The target is a MarR-family DNA-binding transcriptional regulator from Paenibacillus.

Target sequence: MDHIHDYANRIGMAMWKTHRRMSAEMAEYKEHGLTGPQFFMLNMISFEGPTKVARLAERMEVKPSATTVMLDRLEQSGFIVREMDKNDRRAVIVSLTPKGKDVLKQVKKESNEILSRFLSVLSDDELETFTHLYEKLIPEEAKE

Starting nanobody, numbered sequentially along the chain: EVQLVESGGGLVQAGGSLRLSCVASGITLSTFDVAWYRQPPGNERDWVATIFIGFIFYADSVKGRFTVSRDNAKNTLYLQMNSLEPEDTATYYCWDGKFFIWGQGTLVTVSS

A model of the two together, with the target as the first chain:
């Protein structure tokens, strides 16, 4: 039991050091005119597909007033559109434009390049083992 | 509006204590990665303390003197600074790793 805690501390430190360095490189998404929260919001809209603004705010844990400001900015930049829900005229549906999909694709490609550079210190065998072991840790409820 | 706002800085004599607060507004403060950094006058921003996935890490220069903590009900990150030294003089910044945002900073000046 105690040796698992020692490994947990070592892994936690390594994860934190890696995360800190990756976060410094991730600031490059700003070259696309996005803030971190705006980028996260675009990702959520992409994952959900067209979705109610109220649901988006809830999922992101962002207050309604802040959500409105963020959506206004994204719409002004041409990344999203908002439409009244045909089945519930009090609800507003938000979805990505082609421009929004394109910018998200570019930022995702840059993010993958960053992760790939960090993984490049591993040999092919180590990469296979690391990926397998890390996936083994996924909880059963998250494996869908 | 999404932001982090630091407060609690000021002038204090060496040996003294201060408690800094960082309140997140517009978002819930990250549950897995929040930190304090500081920027001494004329120098680069240095890491101070982190709460990462329940682990707490401190820079060697502040271990035993500083304590980071959080209050989820108030959406606030704290930095308790004890036994302050002139070398602790800096602008202190809050960091949220979920949204990659910084606060505006709060100035701490430690006089000899």
């Amino acid at each position: 039991m105690d040796h698992i805690h020692d490994y947990a501390n070592r892994i936690g430190m390594a994860m934190w050091k890696t995360h800190r360095r990756m976060s410094a490189e991730m600031a490059e998404y700003k070259e696309h005119g996005l803030t971190g929260p705006q980028f996260f919001m675009l990702n959520m809209i992409s994952f959900e597909g067209p979705t109610k603004v109220a649901r988006l705010a809830e999922r992101m844990e962002v207050k309604p007033s802040a959500t409105t400001v963020m959506l206004d900015r994204l719409e002004q930049s041409g990344f999203i559109v908002r439409e009244m829900d045909k089945n519930d005229r009090r609800a507003v549906i938000v979805s990505l434009t082609p421009k929004g999909k394109d910018v998200l694709k570019q930022v995702k490609k840059e993010s993958n390049e960053i992760l790939s550079r960090f993984l490049s210190v591993l040999s092919d065998d180590e990469l296979e083992t690391f990926t397998h072991l890390y996936e083994k840790l996924i909880p059963e409820e998250a494996k869908e | 509006e999404v932001q982090l706002v630091e407060s609690g800085g000021g002038l204090v004599q060496a040996g003294g204590s201060l408690r800094l607060s960082c309140v997140a507004s517009g978002i819930t403060l990250s549950t897995f990665d929040v930190a304090w950094y500081r920027q001494p006058p004329g120098n680069e921003r240095d890491w101070v303390a982190t709460i990462f996935i329940g682990f707490i890490f401190y820079a060697d220069s502040v271990k035993g003197r500083f304590t980071v903590s959080r209050d989820n009900a108030k959406n606030t990150l704290y930095l308790q600074m004890n036994s302050l030294e002139p070398e602790d003089t800096a602008t202190y910044y809050c960091w949220d790793g979920k949204f990659f945002i910084w606060g505006q900073g709060t100035l701490v000046t430690v006089s000899s």

All structures and binding outcomes here are computed predictions, not measurements.

Is F57L predicted to bind more or less avidly than the starting nanobody, our first template, whose CDR2 residue Phe57 lies against Gly12, Met13 and Trp16 on a target helix?

Less avidly, so the template stays. Leu57 keeps Met13 and Trp16 but loses Gly12. Glycine leaves a flat patch on a helix, which a ring probably covers better than a branched side chain.

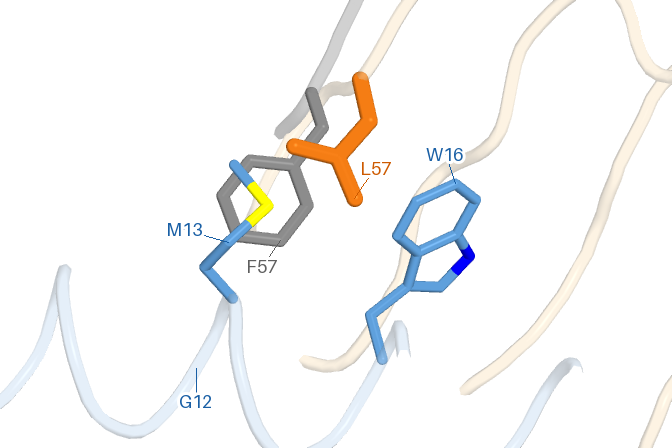
F57L beside target Gly12, Met13 and Trp16, with the old side chain gray, the new one orange and target residues blue. The close-ups each come from a single predicted structure, whose polar contacts are dashed; the description keeps to bonds found in a majority of the models.

In CDR3, Phe99 rests on the target's Pro37 and Phe40. How does F99N look for binding?

Very poor: predicted binding deteriorates sharply, and the edit is dropped. The model finds no reliable placement for this design, so there are no new contacts to read. A small polar amide is probably a bad partner for these two nonpolar rings.

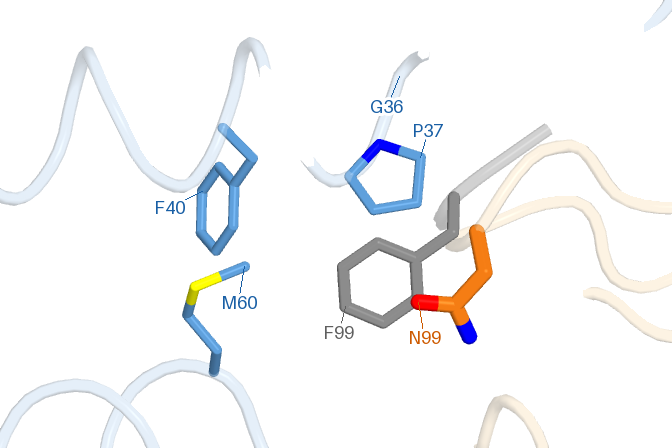
F99N near target Gly36, Pro37, Phe40 and Met60.

Is I27F+F99M a tighter or a looser binder in the model? Ile27 in CDR1 only grazes the target's loop residues Glu61 and Val62, while Phe99 covers its Pro37 and Phe40.

Tighter, and this becomes the template. Phe27 settles against Val62, and Met99 reaches it too while keeping Pro37 and Phe40. Binder Thr28 gains contact with Glu61, and Phe100 shifts from Ser23 to Gly36, though Thr50 loses its hydrogen bond to Trp16. Better nonpolar coverage of Val62 may explain the gain, but neither edit can be credited alone.

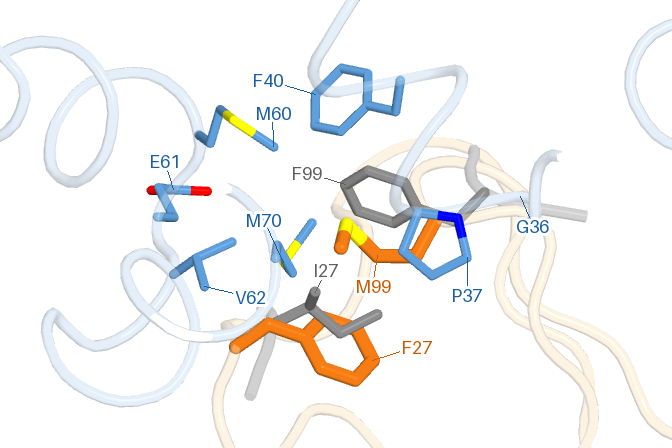
F99M and I27F with target Pro37, Phe40, Glu61 and Val62.

Lys98 in CDR3 lies along the target's Phe40 and forms a salt bridge with its Glu61, and Met99 meets Pro37, Phe40 and Val62. Should we expect K98G+M99F to bind more or less avidly?

Much less avidly, and the template stands. Gly98 has no salt bridge and hardly reaches Phe40. Although Phe99 adds Met60, binder Phe27 loses Val62 and Thr28 loses its backbone hydrogen bond to Glu61. The lysine may help hold this target loop against CDR1.

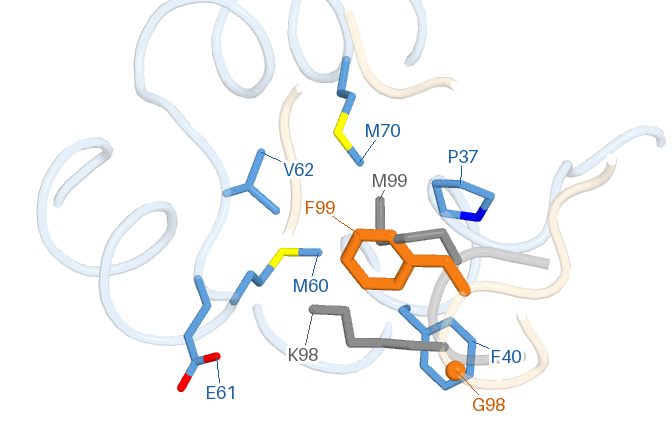
M99F and K98G with target Pro37, Phe40, Met60, Glu61 and Val62.

How does F52S+M99H look, given that Phe52 in CDR2 spans the target's Met15, Trp16 and His19, and Met99 its Pro37, Phe40 and Val62?

Poor, with a large predicted loss, so neither edit is kept. Ser52 retains only Trp16. His99 keeps Phe40 and hydrogen-bonds to the Met60 backbone but gives up Pro37 and Val62. Binder Phe55 also slips off Ala8 and Gly12. One new hydrogen bond apparently cannot repay so much lost nonpolar contact.

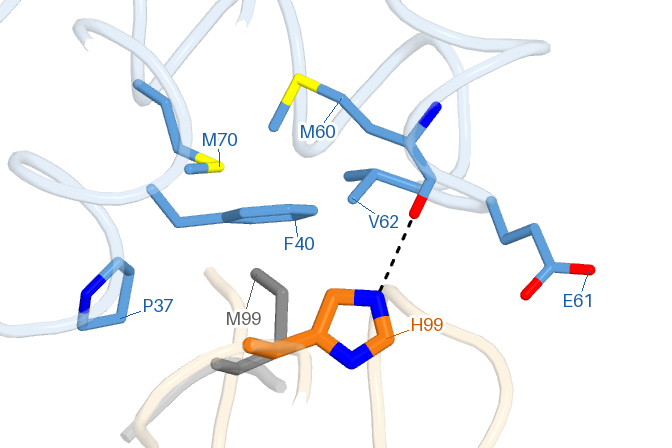
M99H with target Pro37, Phe40, Met60 and Val62.

Does F27Y+I53P+F57L come out tighter or looser? The template's Phe27 touches target Val62, Ile53 in CDR2 brushes Met15, and Phe57 covers Gly12, Met13 and Trp16.

Looser, by prediction, and it is set aside. Tyr27 still meets Val62, but Pro53 makes no lasting contact and Leu57 holds only Trp16. Binder Phe52 loses Met15 and His19, and Phe55 loses Ala8. F57L was already unfavorable alone, and proline may additionally distort CDR2.

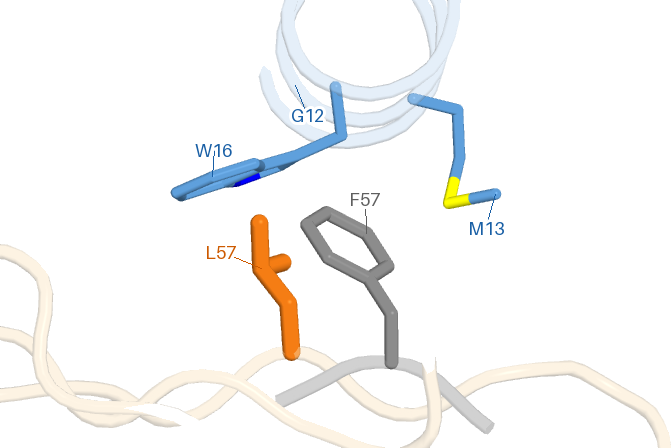
F57L with target Gly12, Met13 and Trp16.

Met99 sits against target Pro37, Phe40 and Val62, and its neighbor Phe100 against target Tyr29 and Gly36. Is M99Y+F100Y modelled to bind more or less avidly?

Less avidly, leaving the template unchanged. Tyr99 keeps Pro37 and Phe40 and engages Met60, including a backbone hydrogen bond, but loses Val62. Tyr100 retains only Tyr29. The added hydroxyls may fit awkwardly on this largely nonpolar surface.

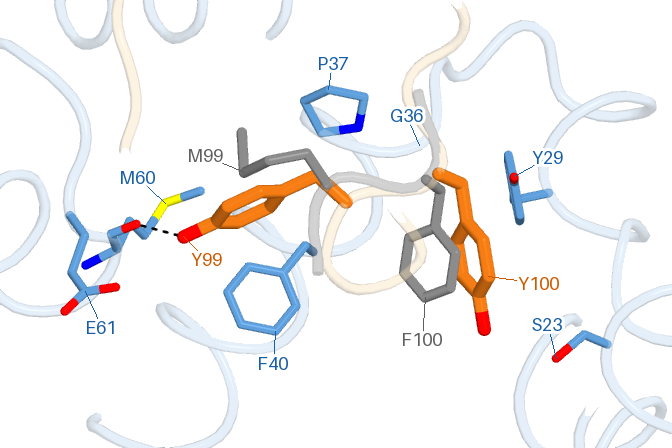
M99Y and F100Y with target Tyr29, Gly36, Pro37, Phe40 and Met60.

What is the outlook for T28N+F52R+F55I? Thr28 in CDR1 touches target Glu61 and shares a backbone hydrogen bond with it, Phe52 covers Met15, Trp16 and His19, and Phe55 in CDR2 lies over Ala8 and Gly12.

Very poor: computed binding falls steeply, and the design is discarded. No dependable complex emerges. Removing two rings from the target helix and introducing a charge there is a plausible cause, though the three edits cannot be separated.

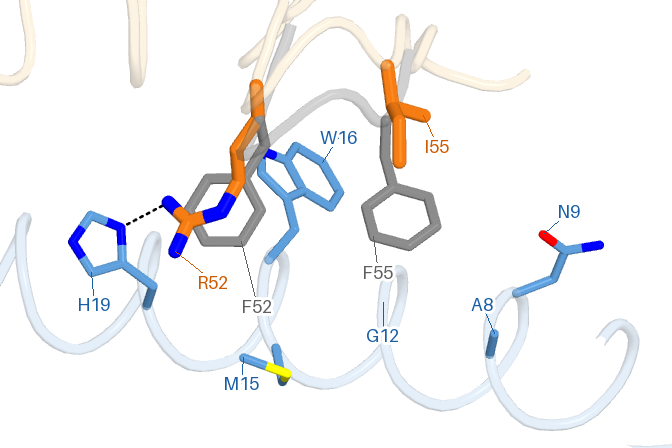
F52R and F55I near target Ala8, Gly12, Met15, Trp16 and His19.

Asp33 in CDR1 hydrogen-bonds to target His19, Thr50 in CDR2 touches Trp16, and Phe57 covers Gly12, Met13 and Trp16. Is D33F+T50M+F57A predicted to be tighter or looser?

Far looser, so the template remains. Phe33 contacts Trp16 and His19 without the hydrogen bond, Met50 stays on Trp16, and Ala57 merely skims Met13. Losing the ring at 57 probably contributes, since even leucine fell short there, and the two larger residues may crowd Trp16.

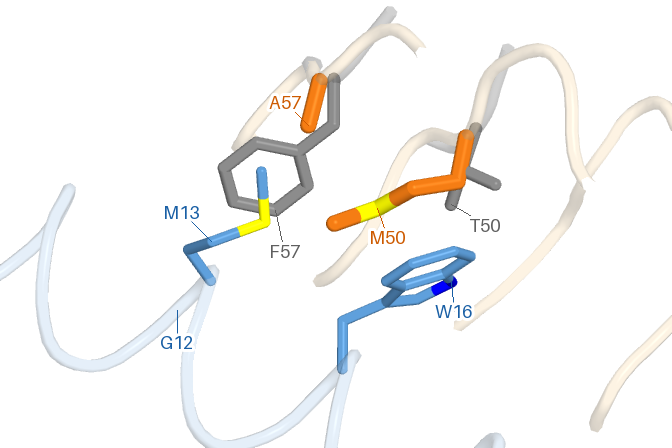
F57A and T50M with target Gly12, Met13 and Trp16.

Would D33N, which replaces the aspartate hydrogen-bonded to target His19, bind more or less avidly?

More avidly in the model, making it the new template. Asn33 keeps the hydrogen bond, while binder Ile53 now rests on Met15 and Trp95 on Trp16. A neutral amide is likely easier to bury than a carboxylate, which may let the neighbors close in.

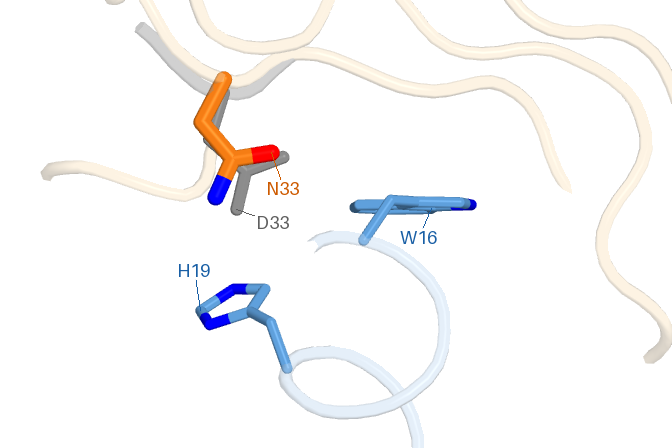
D33N with target Trp16 and His19.

How does F55N+F57M+W95E look for binding? Phe55 covers target Ala8, Asn9 and Gly12, Phe57 covers Gly12, Met13 and Trp16, and Trp95 in CDR3 leans on Trp16.

Poor, with predicted binding greatly reduced, and nothing is carried forward. Asn55 only brushes its former partners, Met57 loses Gly12, and Glu95 has no stable contact. Binder Ile53 also leaves Met15. Taking away three aromatic side chains probably leaves too little of the helix covered.

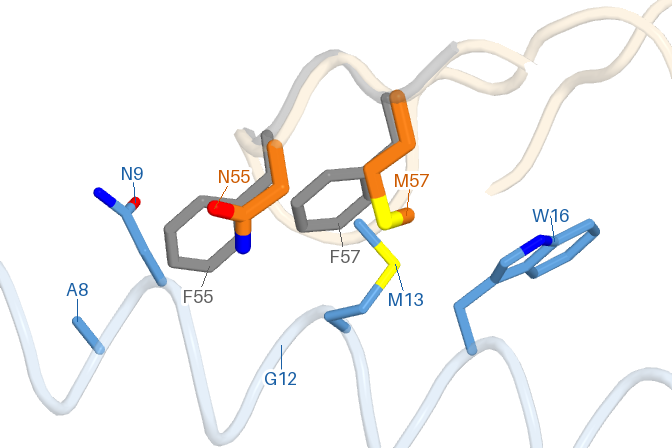
F57M and F55N with target Ala8, Asn9, Gly12, Met13 and Trp16.

Phe27 touches target Val62, Thr31 in CDR1 has no regular partner, and Met99 now meets Pro37 and Phe40. Is F27I+T31S+M99F expected to be tighter or looser?

Looser, so the template holds. Ile27 again only grazes the target loop, Ser31 stays unengaged, and Phe99 adds Met60 and Val62. Binder Phe100 moves from Gly36 back to Ser23, and Val2 loses Pro37. The result fits the earlier gain from Phe27 and Met99 together, and shows that extra contacts at one position need not improve the whole.

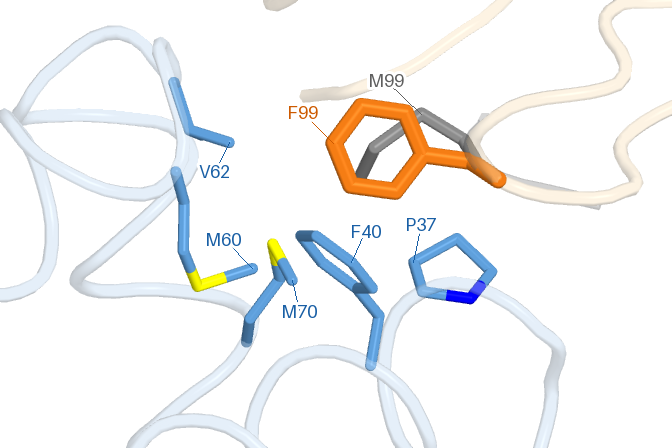
M99F with target Pro37, Phe40, Met60 and Val62.

Does F52E bind more or less avidly than the template, where Phe52 spans target Met15, Trp16 and His19?

Far less avidly, the model predicts, and the edit is rejected. Glu52 scarcely reaches Trp16. Binder Asn33 loses its hydrogen bond to His19, Ile53 loses Met15, and Trp95 loses Trp16. Since one edit does all this, the ring appears to anchor its neighbors, in a spot ill suited to a charge.

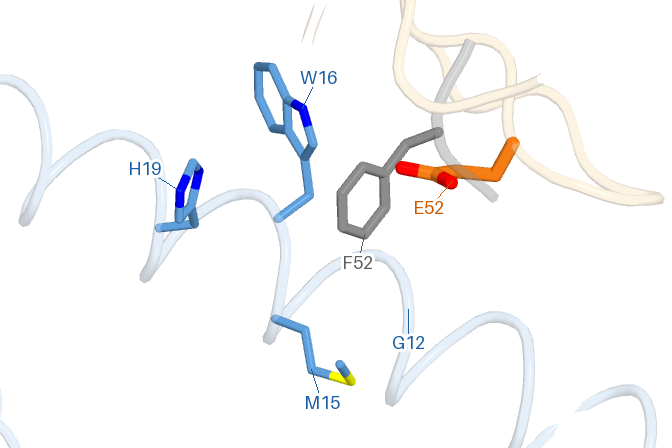
F52E with target Gly12, Met15, Trp16 and His19.

In CDR1, Gly26 makes a backbone hydrogen bond with target Lys63 and Phe32 has no consistent contact, while Phe100 in CDR3 lies on Gly36. How does G26T+F32Y+F100M look?

Promising: predicted binding improves, and this design takes over as the template. Thr26 preserves the backbone bond, and binder Ser25 adds another hydrogen bond to Lys63. Tyr32 remains unengaged, while Met100 reaches both Gly36 and Phe39. Threonine may steady the backbone and flexible methionine may fit the helix better, but their shares are unknown.

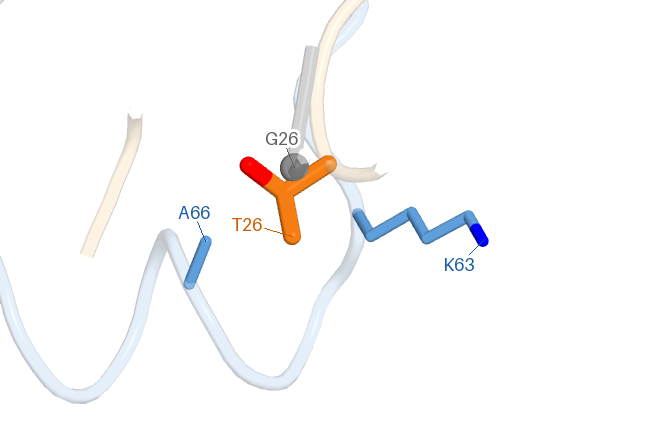
G26T with target Lys63 and Ala66.

Asn33 hydrogen-bonds to target His19. Is N33M a tighter or a looser binder?

Neither; predicted affinity about matches the template, which keeps Asn33. Met33 trades the hydrogen bond for contact with Trp16 and His19, while binder Phe52 loses His19. These changes seem to cancel, suggesting that the hydrogen bond is replaceable.

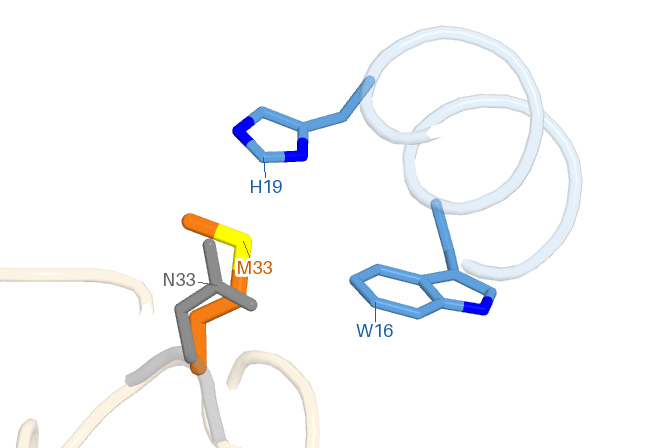
N33M with target Trp16 and His19.

Is F27L+F57Y computed to bind more or less avidly, given that Phe27 touches target Val62 and Phe57 covers Gly12, Met13 and Trp16?

Less avidly, and both phenylalanines stay. Leu27, like isoleucine before it, only skims Glu61 and Val62. Tyr57 keeps Gly12 and Met13 and hydrogen-bonds to the backbone of Asn9 and Met13, but loses Trp16, while binder Phe55 loses Gly12. Either edit could be responsible, and the new hydrogen bonds apparently do not compensate.

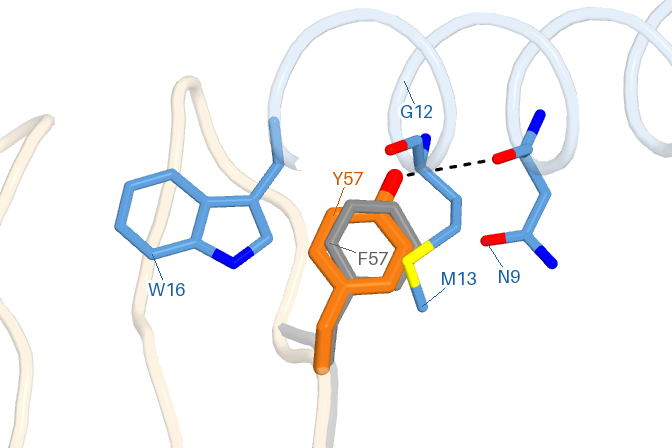
F57Y with target Asn9, Gly12, Met13 and Trp16.

How does F27D+F52L+I53T look? Phe27 rests on target Val62, Phe52 on Met15, Trp16 and His19, and Ile53 on Met15.

Very poor, with a large predicted drop, so the template is retained. The model cannot place this design with confidence. A charge beside Val62 and smaller side chains over Met15 plausibly weaken two separate patches at once.

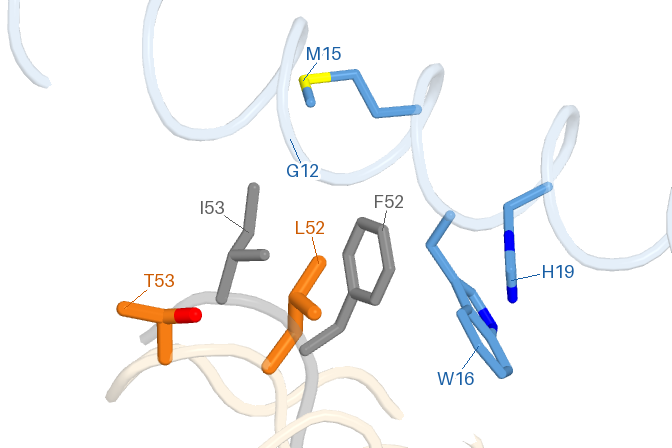
F52L and I53T, overlaid on the template's pose, with target Gly12, Met15, Trp16 and His19.

Which design is best overall?

It is the template carrying G26T+I27F+F32Y+D33N+F99M+F100M. It is predicted to bind far better than the starting nanobody, with a confidently modelled interface.

Its sequence is: EVQLVESGGGLVQAGGSLRLSCVASTFTLSTYNVAWYRQPPGNERDWVATIFIGFIFYADSVKGRFTVSRDNAKNTLYLQMNSLEPEDTATYYCWDGKMMIWGQGTLVTVSS

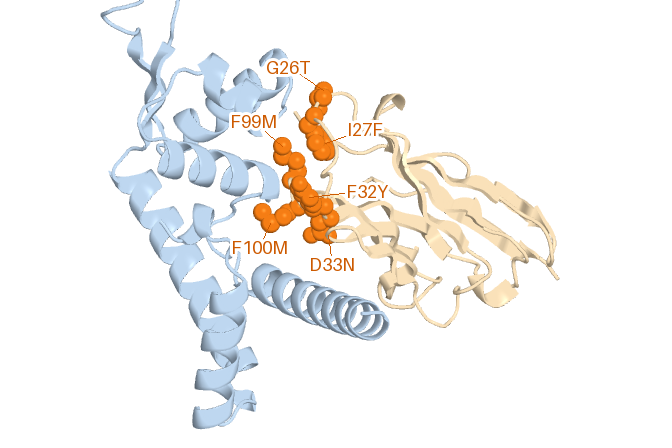
The whole final complex, with the target pale blue, the binder pale orange and side chains that differ from the start as orange spheres.

What does this target want from a binder?

Along the target helix from Ala8 to Arg20, the predictions favor aromatic coverage by binder Phe52, Phe55 and Phe57, with framework Tyr37 and Trp47 alongside. Single edits support the rings at 52 and 57, whereas 55 was changed only in combination. Facing target His19, position 33 does better with asparagine than aspartate, and methionine does about as well as asparagine.

Around target Gly36, Pro37, Phe39 and Phe40, the predictions favor nonpolar side chains at 99 and 100, both methionine in the best design. The target's Glu61–Lys63 loop is held by backbone hydrogen bonds from binder residues 25, 26 and 28, a ring at 27 against Val62, and Lys98 paired with Glu61. The support for these choices comes mostly from combined edits.

The predictions disfavor shrinking the CDR2 rings, putting a charge at 52 or a small polar residue at 99, and probably removing Lys98. They also warn against giving up broad nonpolar contact for an extra hydrogen bond.